# Nanobody replacements at a helical site on a DUF465 protein

The target is a bacterial DUF465 domain-containing protein, and the sequence used here may be one domain of it.

Target sequence: MAEDVKHQLLETNEEYRELAVKHHTLDDRLRALEAKQHRSDEEYVEEVSLKKRKLHIKDRMESILRQ

Starting nanobody (VHH): QVQLVESGGALVQPGGSLRLSCAASGFSIDVYDMRWYRQAPGKEREWVAAINDDGSETTYEDSVKGRFTISRDDARNTVYLQMNSLKPEDTAVYYCAAGDIIYDFLSPDEENVDHWGQGTQVTVSS

This is the structural model for those sequences.
């Protein structure tokens, strides 16, 4: 049921579609950072920033779903 | 129907003030870093100011520091640029932009803009 609504939004809602792409891109970048055995201080700061933005995007996407 | 629409541009005298508004429709600005750019006649468009997604950080191009203030009102889906102590060199078309949120807020490259406004003309002349 929720998956049917998500499929519909991807096809019909430009904002939701754009956010879904960005969420996926951030998720991929986070996975790449988390897979590194040794990370610089800059990479740890980047990781925190990316997690915050990913959560913010997810919250907006969930808000659209509940409309 | 994603849009950014600027307003508030006018003819003002040197030393005057203006407040520009940028209203978004078709998307929420709350997840975006928001930016102002300007383009003077015969020149390339240049970055002016930026405010991050939660409003906790602002940055400004050196020539406008202390004179311009960017702010956001996410409840109204609107961004503002308060311009004080205006100079003839501030004459330009001013553009609002939503920065691609996968890039660093502090590097406002035009390539990393998701949405542009149409622009509003500011003219500072005696």
């Amino acid at each position: 049921m929720a998956e049917d609504v998500k499929h519909q939004l991807l096809e019909t809602n430009e904002e939701y579609r754009e956010l879904a792409v960005k969420h996926h891109t951030l998720d991929d970048r986070l996975r790449a950072l988390e897979a590194k055995q040794h990370r610089s201080d800059e990479e740890y700061v980047e990781e925190v920033s990316l997690k915050k933005r990913k959560l913010h995007i997810k919250d907006r996407m969930e808000s659209i779903l509940r409309q | 129907q994603v849009q950014l629409v600027e307003s508030g541009g006018a003819l003002v005298q040197p030393g005057g003030s203006l407040r520009l508004s940028c209203a978004a429709s078709g998307f929420s600005i709350d997840v975006y870093d928001m930016r102002w750019y300007r383009q003077a006649p015969g020149k390339e468009r240049e970055w002016v100011a930026a405010i991050n997604d939660d409003g906790s950080e602002t940055t400004y191009e050196d020539s406008v520091k202390g004179r311009f203030t960017i702010s956001r009102d996410d409840a109204r889906n609107t961004v503002y640029l308060q311009m004080n102590s205006l100079k003839p060199e501030d004459t330009a078309v001013y553009y609002c932009a939503a920065g691609d949120i996968i890039y660093d807020f502090l590097s406002p490259d035009e390539e990393n803009v998701d949405h542009w406004g149409q622009g509003t003309q500011v003219t500072v002349s005696s």

The site is helical and rich in charge. The target presents acidic E14, E15 and E18, basic K22, R29, R53 and R60, and among them T25, L26, H56 and I57. Numbering runs sequentially along each chain, without an antibody scheme.

All structures and effects on binding are computed, not measured. Each design is compared with the reference, the best binder so far, which is initially the starting nanobody.

## CDR3 around target K22

Should D100S+I102R be made, recognition of the target is predicted to deteriorate sharply. In the reference, binder D100 forms a salt bridge with target K22, while binder I102 lies against target K22, T25 and L26 and makes a backbone hydrogen bond to R29. The design yields no reliable complex. Removing an acid and adding a cation beside basic residues plausibly causes repulsion, though neither replacement is tested alone.

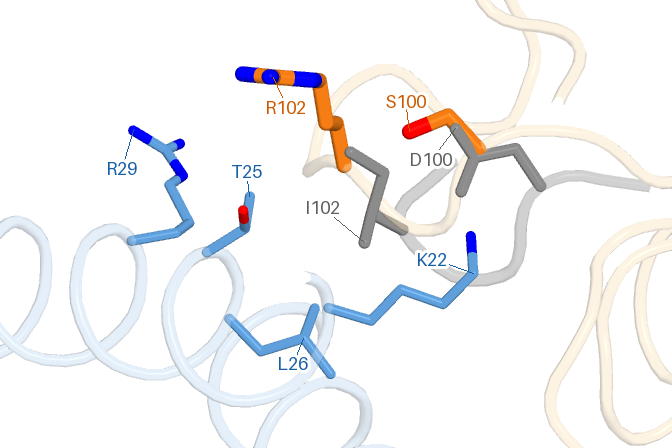
Binder D100S+I102R with target K22, T25, L26 and R29, showing old side chains in gray, new ones in orange and target residues in blue. Dashes in these pictures mark polar contacts in a single prediction; a bond that most other predictions lack is treated as absent in the text.

With I101L+D114A, predicted binding improves, and this design becomes the reference. Binder I101 touches target I57, whereas L101 also reaches target K22 and makes a backbone hydrogen bond to target R53. Binder A114 gives up the aspartate's salt bridge with K22 and only grazes target E18. Leucine branches farther from the backbone than isoleucine and may fit better, but the gain belongs to the pair.

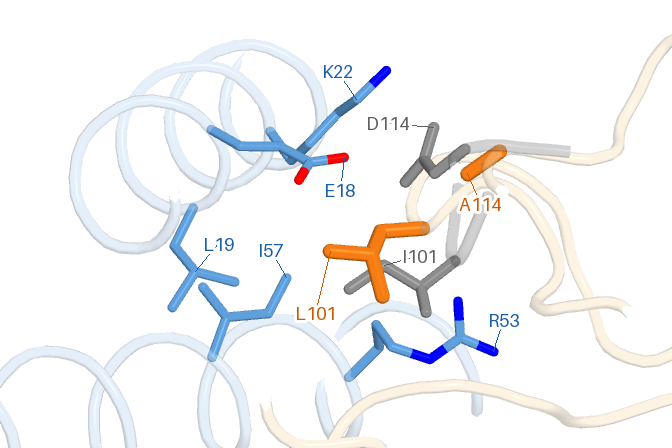
Binder I101L+D114A with target E18, L19, K22, R53 and I57.

With V31E+I102Y in place, the binder is expected to bind far worse. Its V31 in CDR1 rests on target H56, I57 and R60, and its I102 on target K22, T25 and L26. No dependable placement emerges after the change. A charge at one packing position or a bulky ring at the other could be responsible.

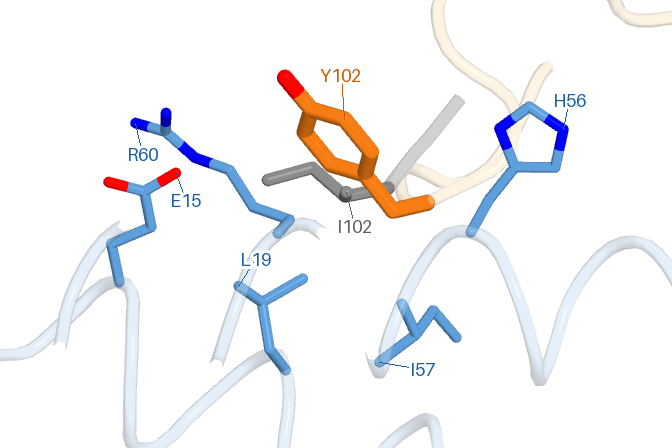
Binder I102Y, with target E15, L19, H56, I57 and R60 drawn.

S28N+D100W is evaluated next, and the result is modelled as a far looser binder than the reference. Binder S28 makes a backbone hydrogen bond to target E15 and touches target R60. Tryptophan cannot reproduce the salt bridge from binder D100 to target K22, a likely cost, although the new complex is too uncertain to inspect.

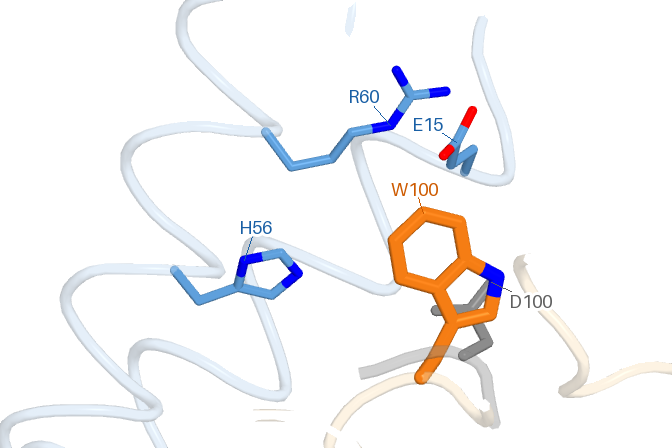
Binder D100W, with target E15, H56 and R60 drawn.

## Along the CDR3 loop

The binder is changed by E111K+N112P, and a large predicted enhancement follows. Neither position holds a steady target contact before or after. Elsewhere, binder V31 gains a backbone hydrogen bond to target R53, and binder D53 loses its hydrogen bond and packing with target H56.

These contacts do not explain so large a gain. Proline may restrict the loop to a useful shape, or the charge reversal may alter interactions within this acidic CDR3. Both replacements join I101L+D114A in the reference.

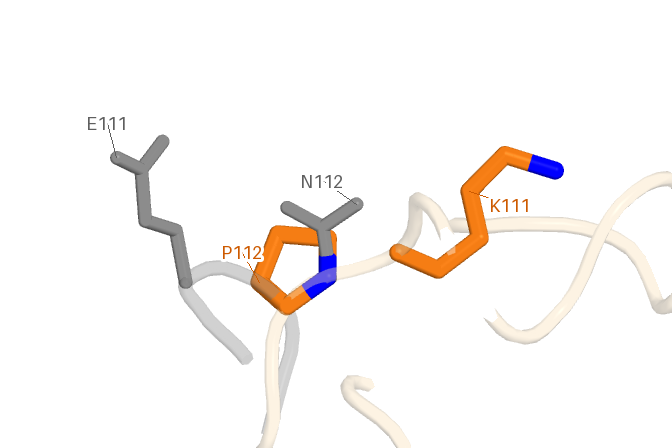
Binder E111K+N112P, with no target residue near enough to draw.

Should D30N+Y103E be made, computed recognition deteriorates greatly. Binder D30 only brushes target H56 and R60, while binder Y103 makes a backbone hydrogen bond to target R53. The design cannot be placed with confidence. Glutamate could in principle keep a backbone bond, so the tyrosine ring may help support the loop, though D30N may also contribute.

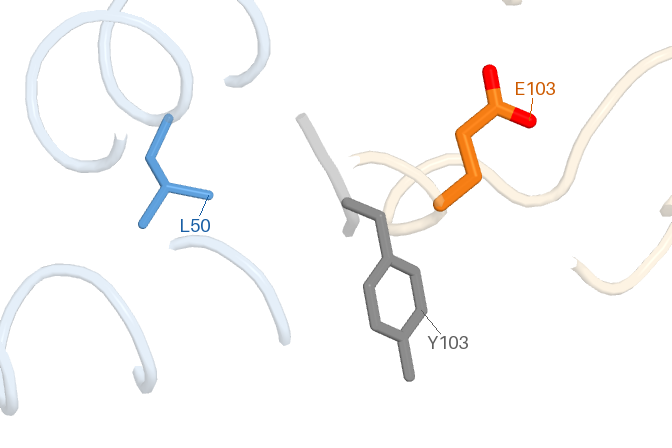
Binder Y103E with target L50.

With L101F+I102W, predicted binding weakens severely. The two aliphatic binder residues together cover target K22, T25, L26 and I57, and their aromatic successors leave the binding mode unresolved. Since the pair remains hydrophobic, size or shape is the likelier problem.

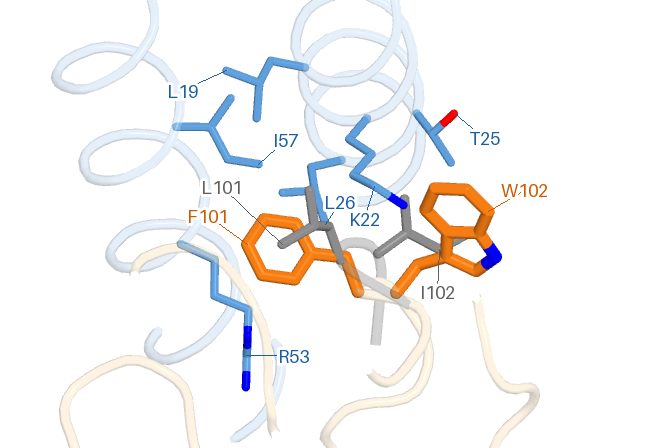
Binder L101F+I102W with target L19, K22, T25, L26, R53 and I57.

With L101I+K111E in place, the binder is expected to bind much worse. Both replacements restore starting residues, yet no reliable complex results. In the reference, L101 engages target K22, I57 and R53, while K111 has no lasting target partner. The retained P112 and A114 therefore appear insufficient without L101, K111 or both.

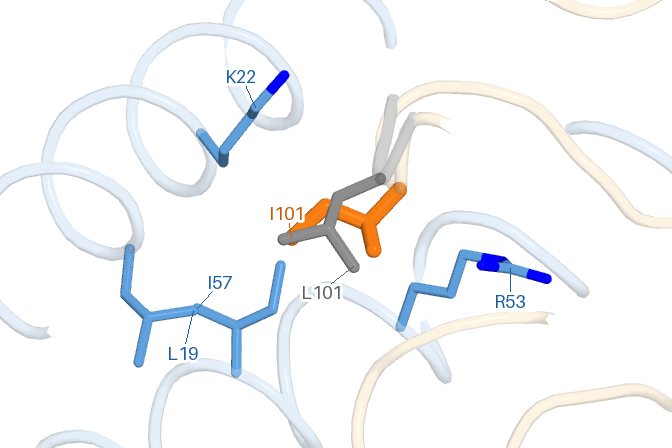
Binder L101I with target L19, K22, R53 and I57.

## The loops around target R53

The design carrying D53Y+D100Y is predicted to be a far looser binder than the reference. There, binder D53 in CDR2 forms a salt bridge with target R53, as binder D100 does with target K22. Neutral, bulky tyrosines can supply neither charge pair, which may be why no convincing arrangement is found.

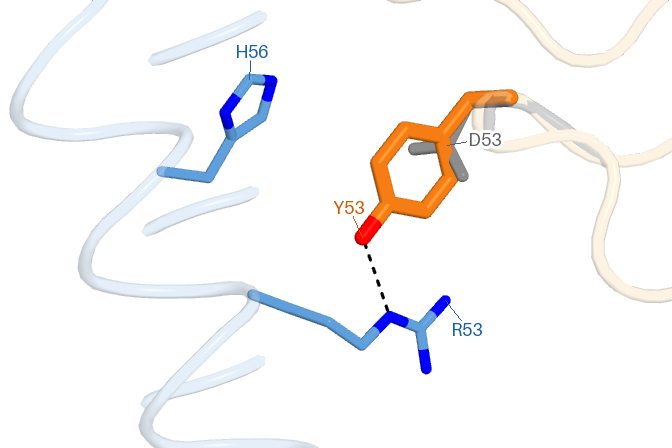
Binder D53Y with target R53 and H56.

The binder is changed by V31G+L101F, and severe impairment is predicted. Its V31 sits against target H56 and R60, its L101 against target K22 and I57, and both make backbone hydrogen bonds to target R53. The new contacts cannot be assigned reliably. Glycine removes packing surface and may loosen CDR1, while phenylalanine may crowd the space that leucine fills.

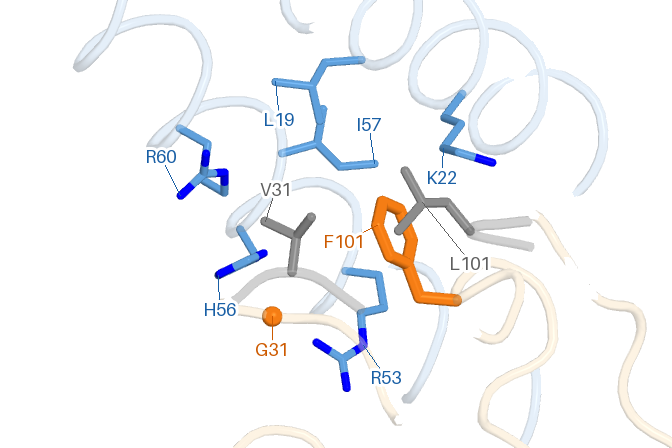
Binder V31G+L101F with target L19, K22, R53, H56, I57 and R60.

Should S28T+L101I be made, recognition is expected to deteriorate greatly. Binder T28 keeps serine's contacts and adds hydrogen bonds to target E15 and R60, and binder I101 keeps leucine's partners. Binder D30 and D53 gain hydrogen bonds to target H56, and D53 also settles against target R53.

However, binder V2 leaves target E14, and hydrogen bonds disappear between binder V31 and target R53 and between binder Y32 and target E18. The two β-branched side chains may shift how the loops sit, although the contacts do not explain the size of the loss.

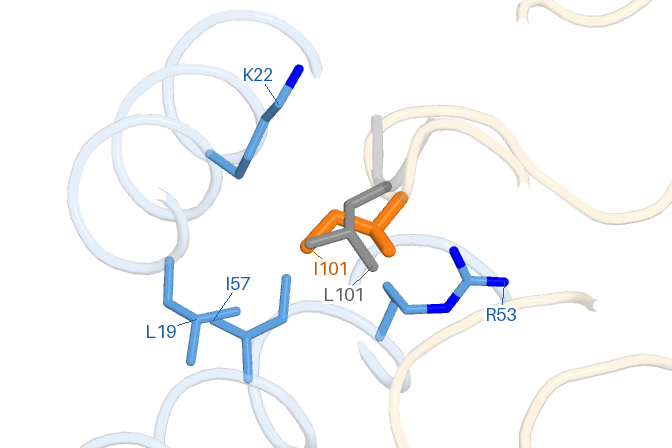
Binder L101I alongside target L19, K22, R53 and I57.

With D53L+L101G, modelled binding weakens drastically. Leucine at binder position 53 cannot form the salt bridge with target R53, and glycine at 101 has no side chain to lay against target K22 and I57. Either loss could account for the absence of a well-defined complex.

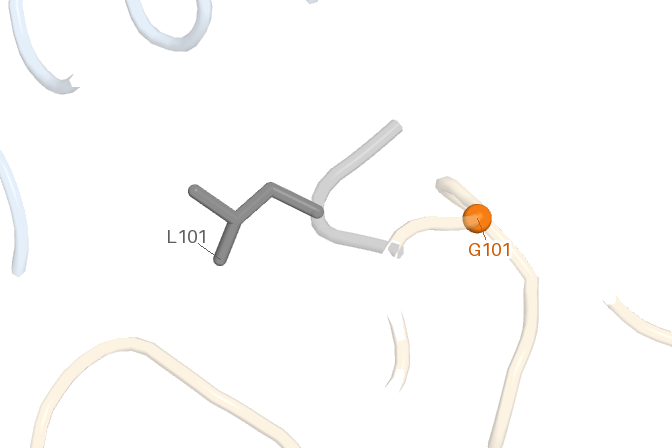
Binder L101G, with no target residue close enough to show.

With V31A+Y32K in place, the binder is predicted to bind far worse. Alanine offers less surface than valine to target H56 and R60, and lysine displaces the tyrosine that hydrogen-bonds to target E18. Lysine might in principle pair with that acid, but no trustworthy structure emerges to support the idea.

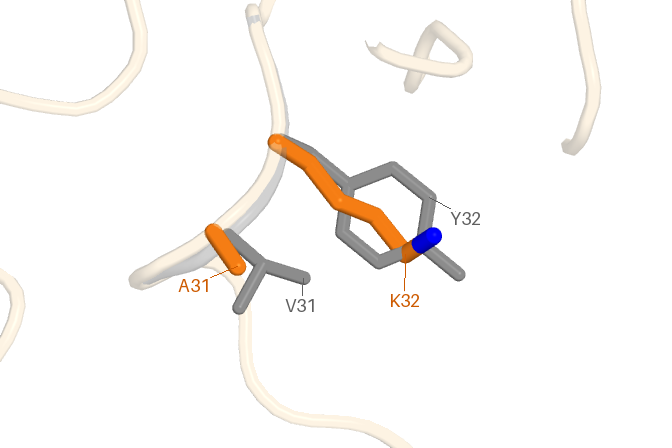
Binder V31A+Y32K, with no target residue within drawing range.

Evaluation of S28H+L101N gives a much looser predicted binder than the reference. Binder H28 adds hydrogen bonds to target E15 and R60, and binder D30 gains a salt bridge with R60. Binder N101 keeps the backbone bond to target R53 and leans on that residue, but loses leucine's packing with target K22 and I57. Binder V31 also loses its bond to R53. The added polar contacts seem not to make up for these losses.

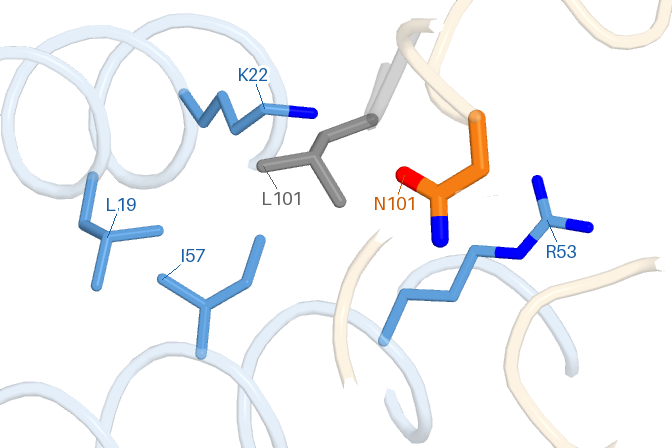
Binder L101N with target L19, K22, R53 and I57.

## CDR1 near target E15 and R60, together with CDR3

The binder is changed by F27K+D30T, and predicted binding is impaired. Binder K27 keeps phenylalanine's contact with target E15 and adds a salt bridge with target E18. Binder T30 engages target H56 and R60 more closely than aspartate does, and binder D53 gains contacts with target R53 and H56.

In exchange, binder V2 loses target E14, and binder S28 and V31 lose their backbone bonds to target E15 and R53, respectively. CDR1 may be seated less well despite its new charge pair.

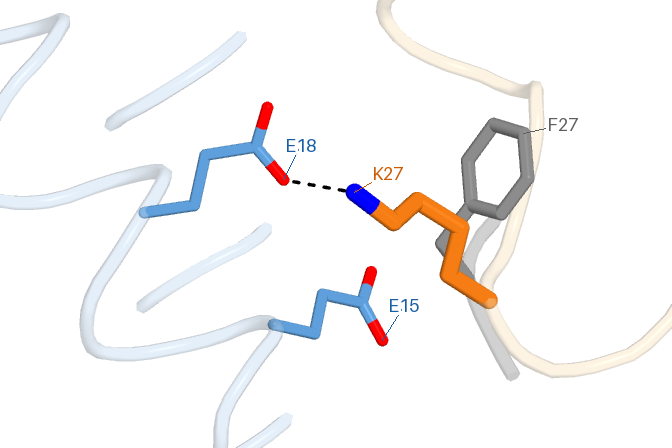
Binder F27K with target E15 and E18.

Should D30S+A114K be made, recognition is predicted to deteriorate sharply. Binder D30 barely reaches target H56 and R60, and binder A114 just skims target E18, so lost contacts hardly explain why the design finds no clear placement. Position 114 pairs with target K22 when it is aspartate, suggesting that lysine there may be repelled.

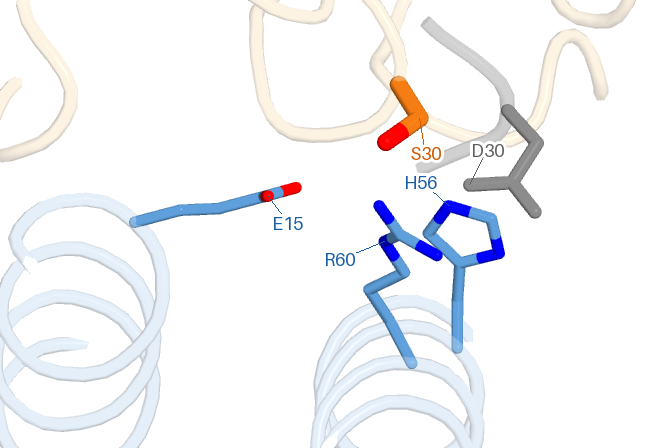
Binder D30S with target E15, H56 and R60.

With D30S+L101I, computed binding weakens. Binder S30 makes a backbone hydrogen bond to target H56, binder D53 also bonds to H56, and I101 retains leucine's partners. Binder V31 loses its backbone bond to target R53, as it does with S28T+L101I. This recurrence suggests that isoleucine at 101 subtly shifts the neighbouring loop.

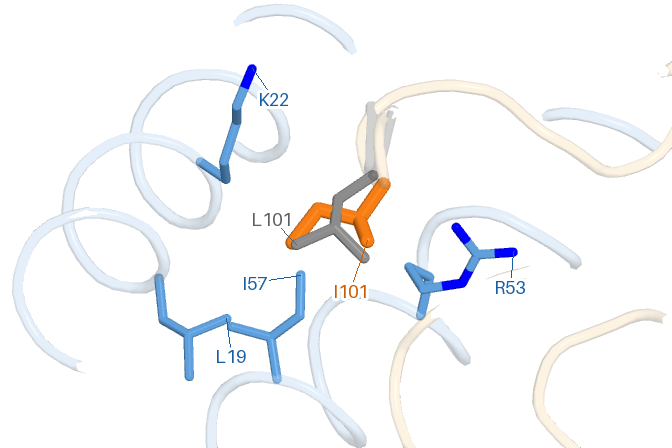
Binder L101I shown with target L19, K22, R53 and I57.

With S28T+I102L in place, the binder is expected to bind far worse. Binder T28 again adds hydrogen bonds to target E15 and R60. Binder L102 keeps isoleucine's packing partners and adds a backbone bond to target R29, while binder D53 regains target H56. The contacts do not explain this result.

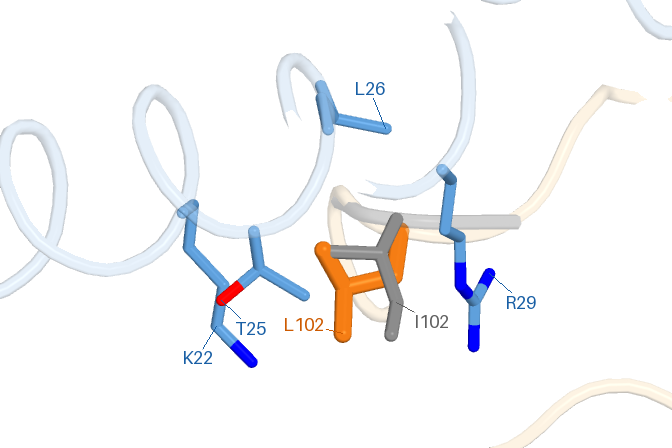
Binder I102L with target K22, T25, L26 and R29.

## The whole interface

The best design carries I101L+E111K+N112P+D114A. It is predicted to bind far better than the starting nanobody, with a confidently modelled interface.

Final sequence: QVQLVESGGALVQPGGSLRLSCAASGFSIDVYDMRWYRQAPGKEREWVAAINDDGSETTYEDSVKGRFTISRDDARNTVYLQMNSLKPEDTAVYYCAAGDLIYDFLSPDEKPVAHWGQGTQVTVSS

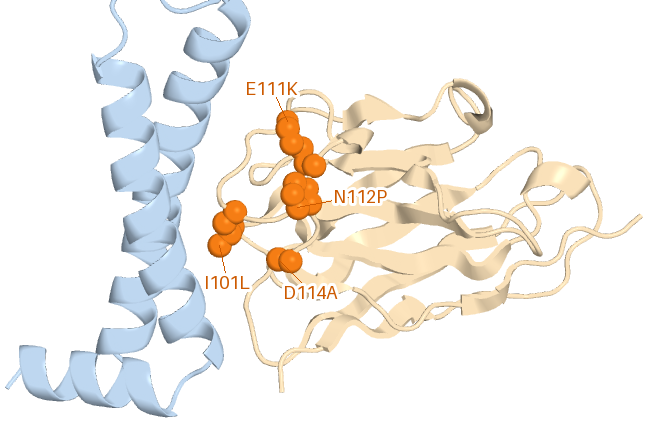
The final complex, with the target in pale blue, the binder in pale orange and the side chains that differ from the start as orange spheres.

The predictions favor medium-sized aliphatic side chains at the packing positions: binder L101 against target K22 and I57, I102 against target K22, T25 and L26, and V31 against target H56 and R60. They also favor acids facing the target's bases, with binder D100 at target K22 and binder D33 and D53 at target R53. That arginine also makes backbone hydrogen bonds with binder V31, L101 and Y103.

Along the target's acidic stretch, the favored binder keeps V2 at target E14, F27 and a small S28 at target E15, and Y32 and H115 hydrogen-bonded to target E18. Its K111 and P112 are favored as a pair, presumably through loop shape.

Designs fare worse in the predictions when they put aromatic or charged residues at the aliphatic positions, shrink V31 or L101, return 101 to isoleucine, remove the acid from binder D53 or D100, or place lysine at 114. Because replacements come in pairs, these individual preferences remain inferences. Extra hydrogen bonds or salt bridges from CDR1 are not in themselves a sign of better predicted binding.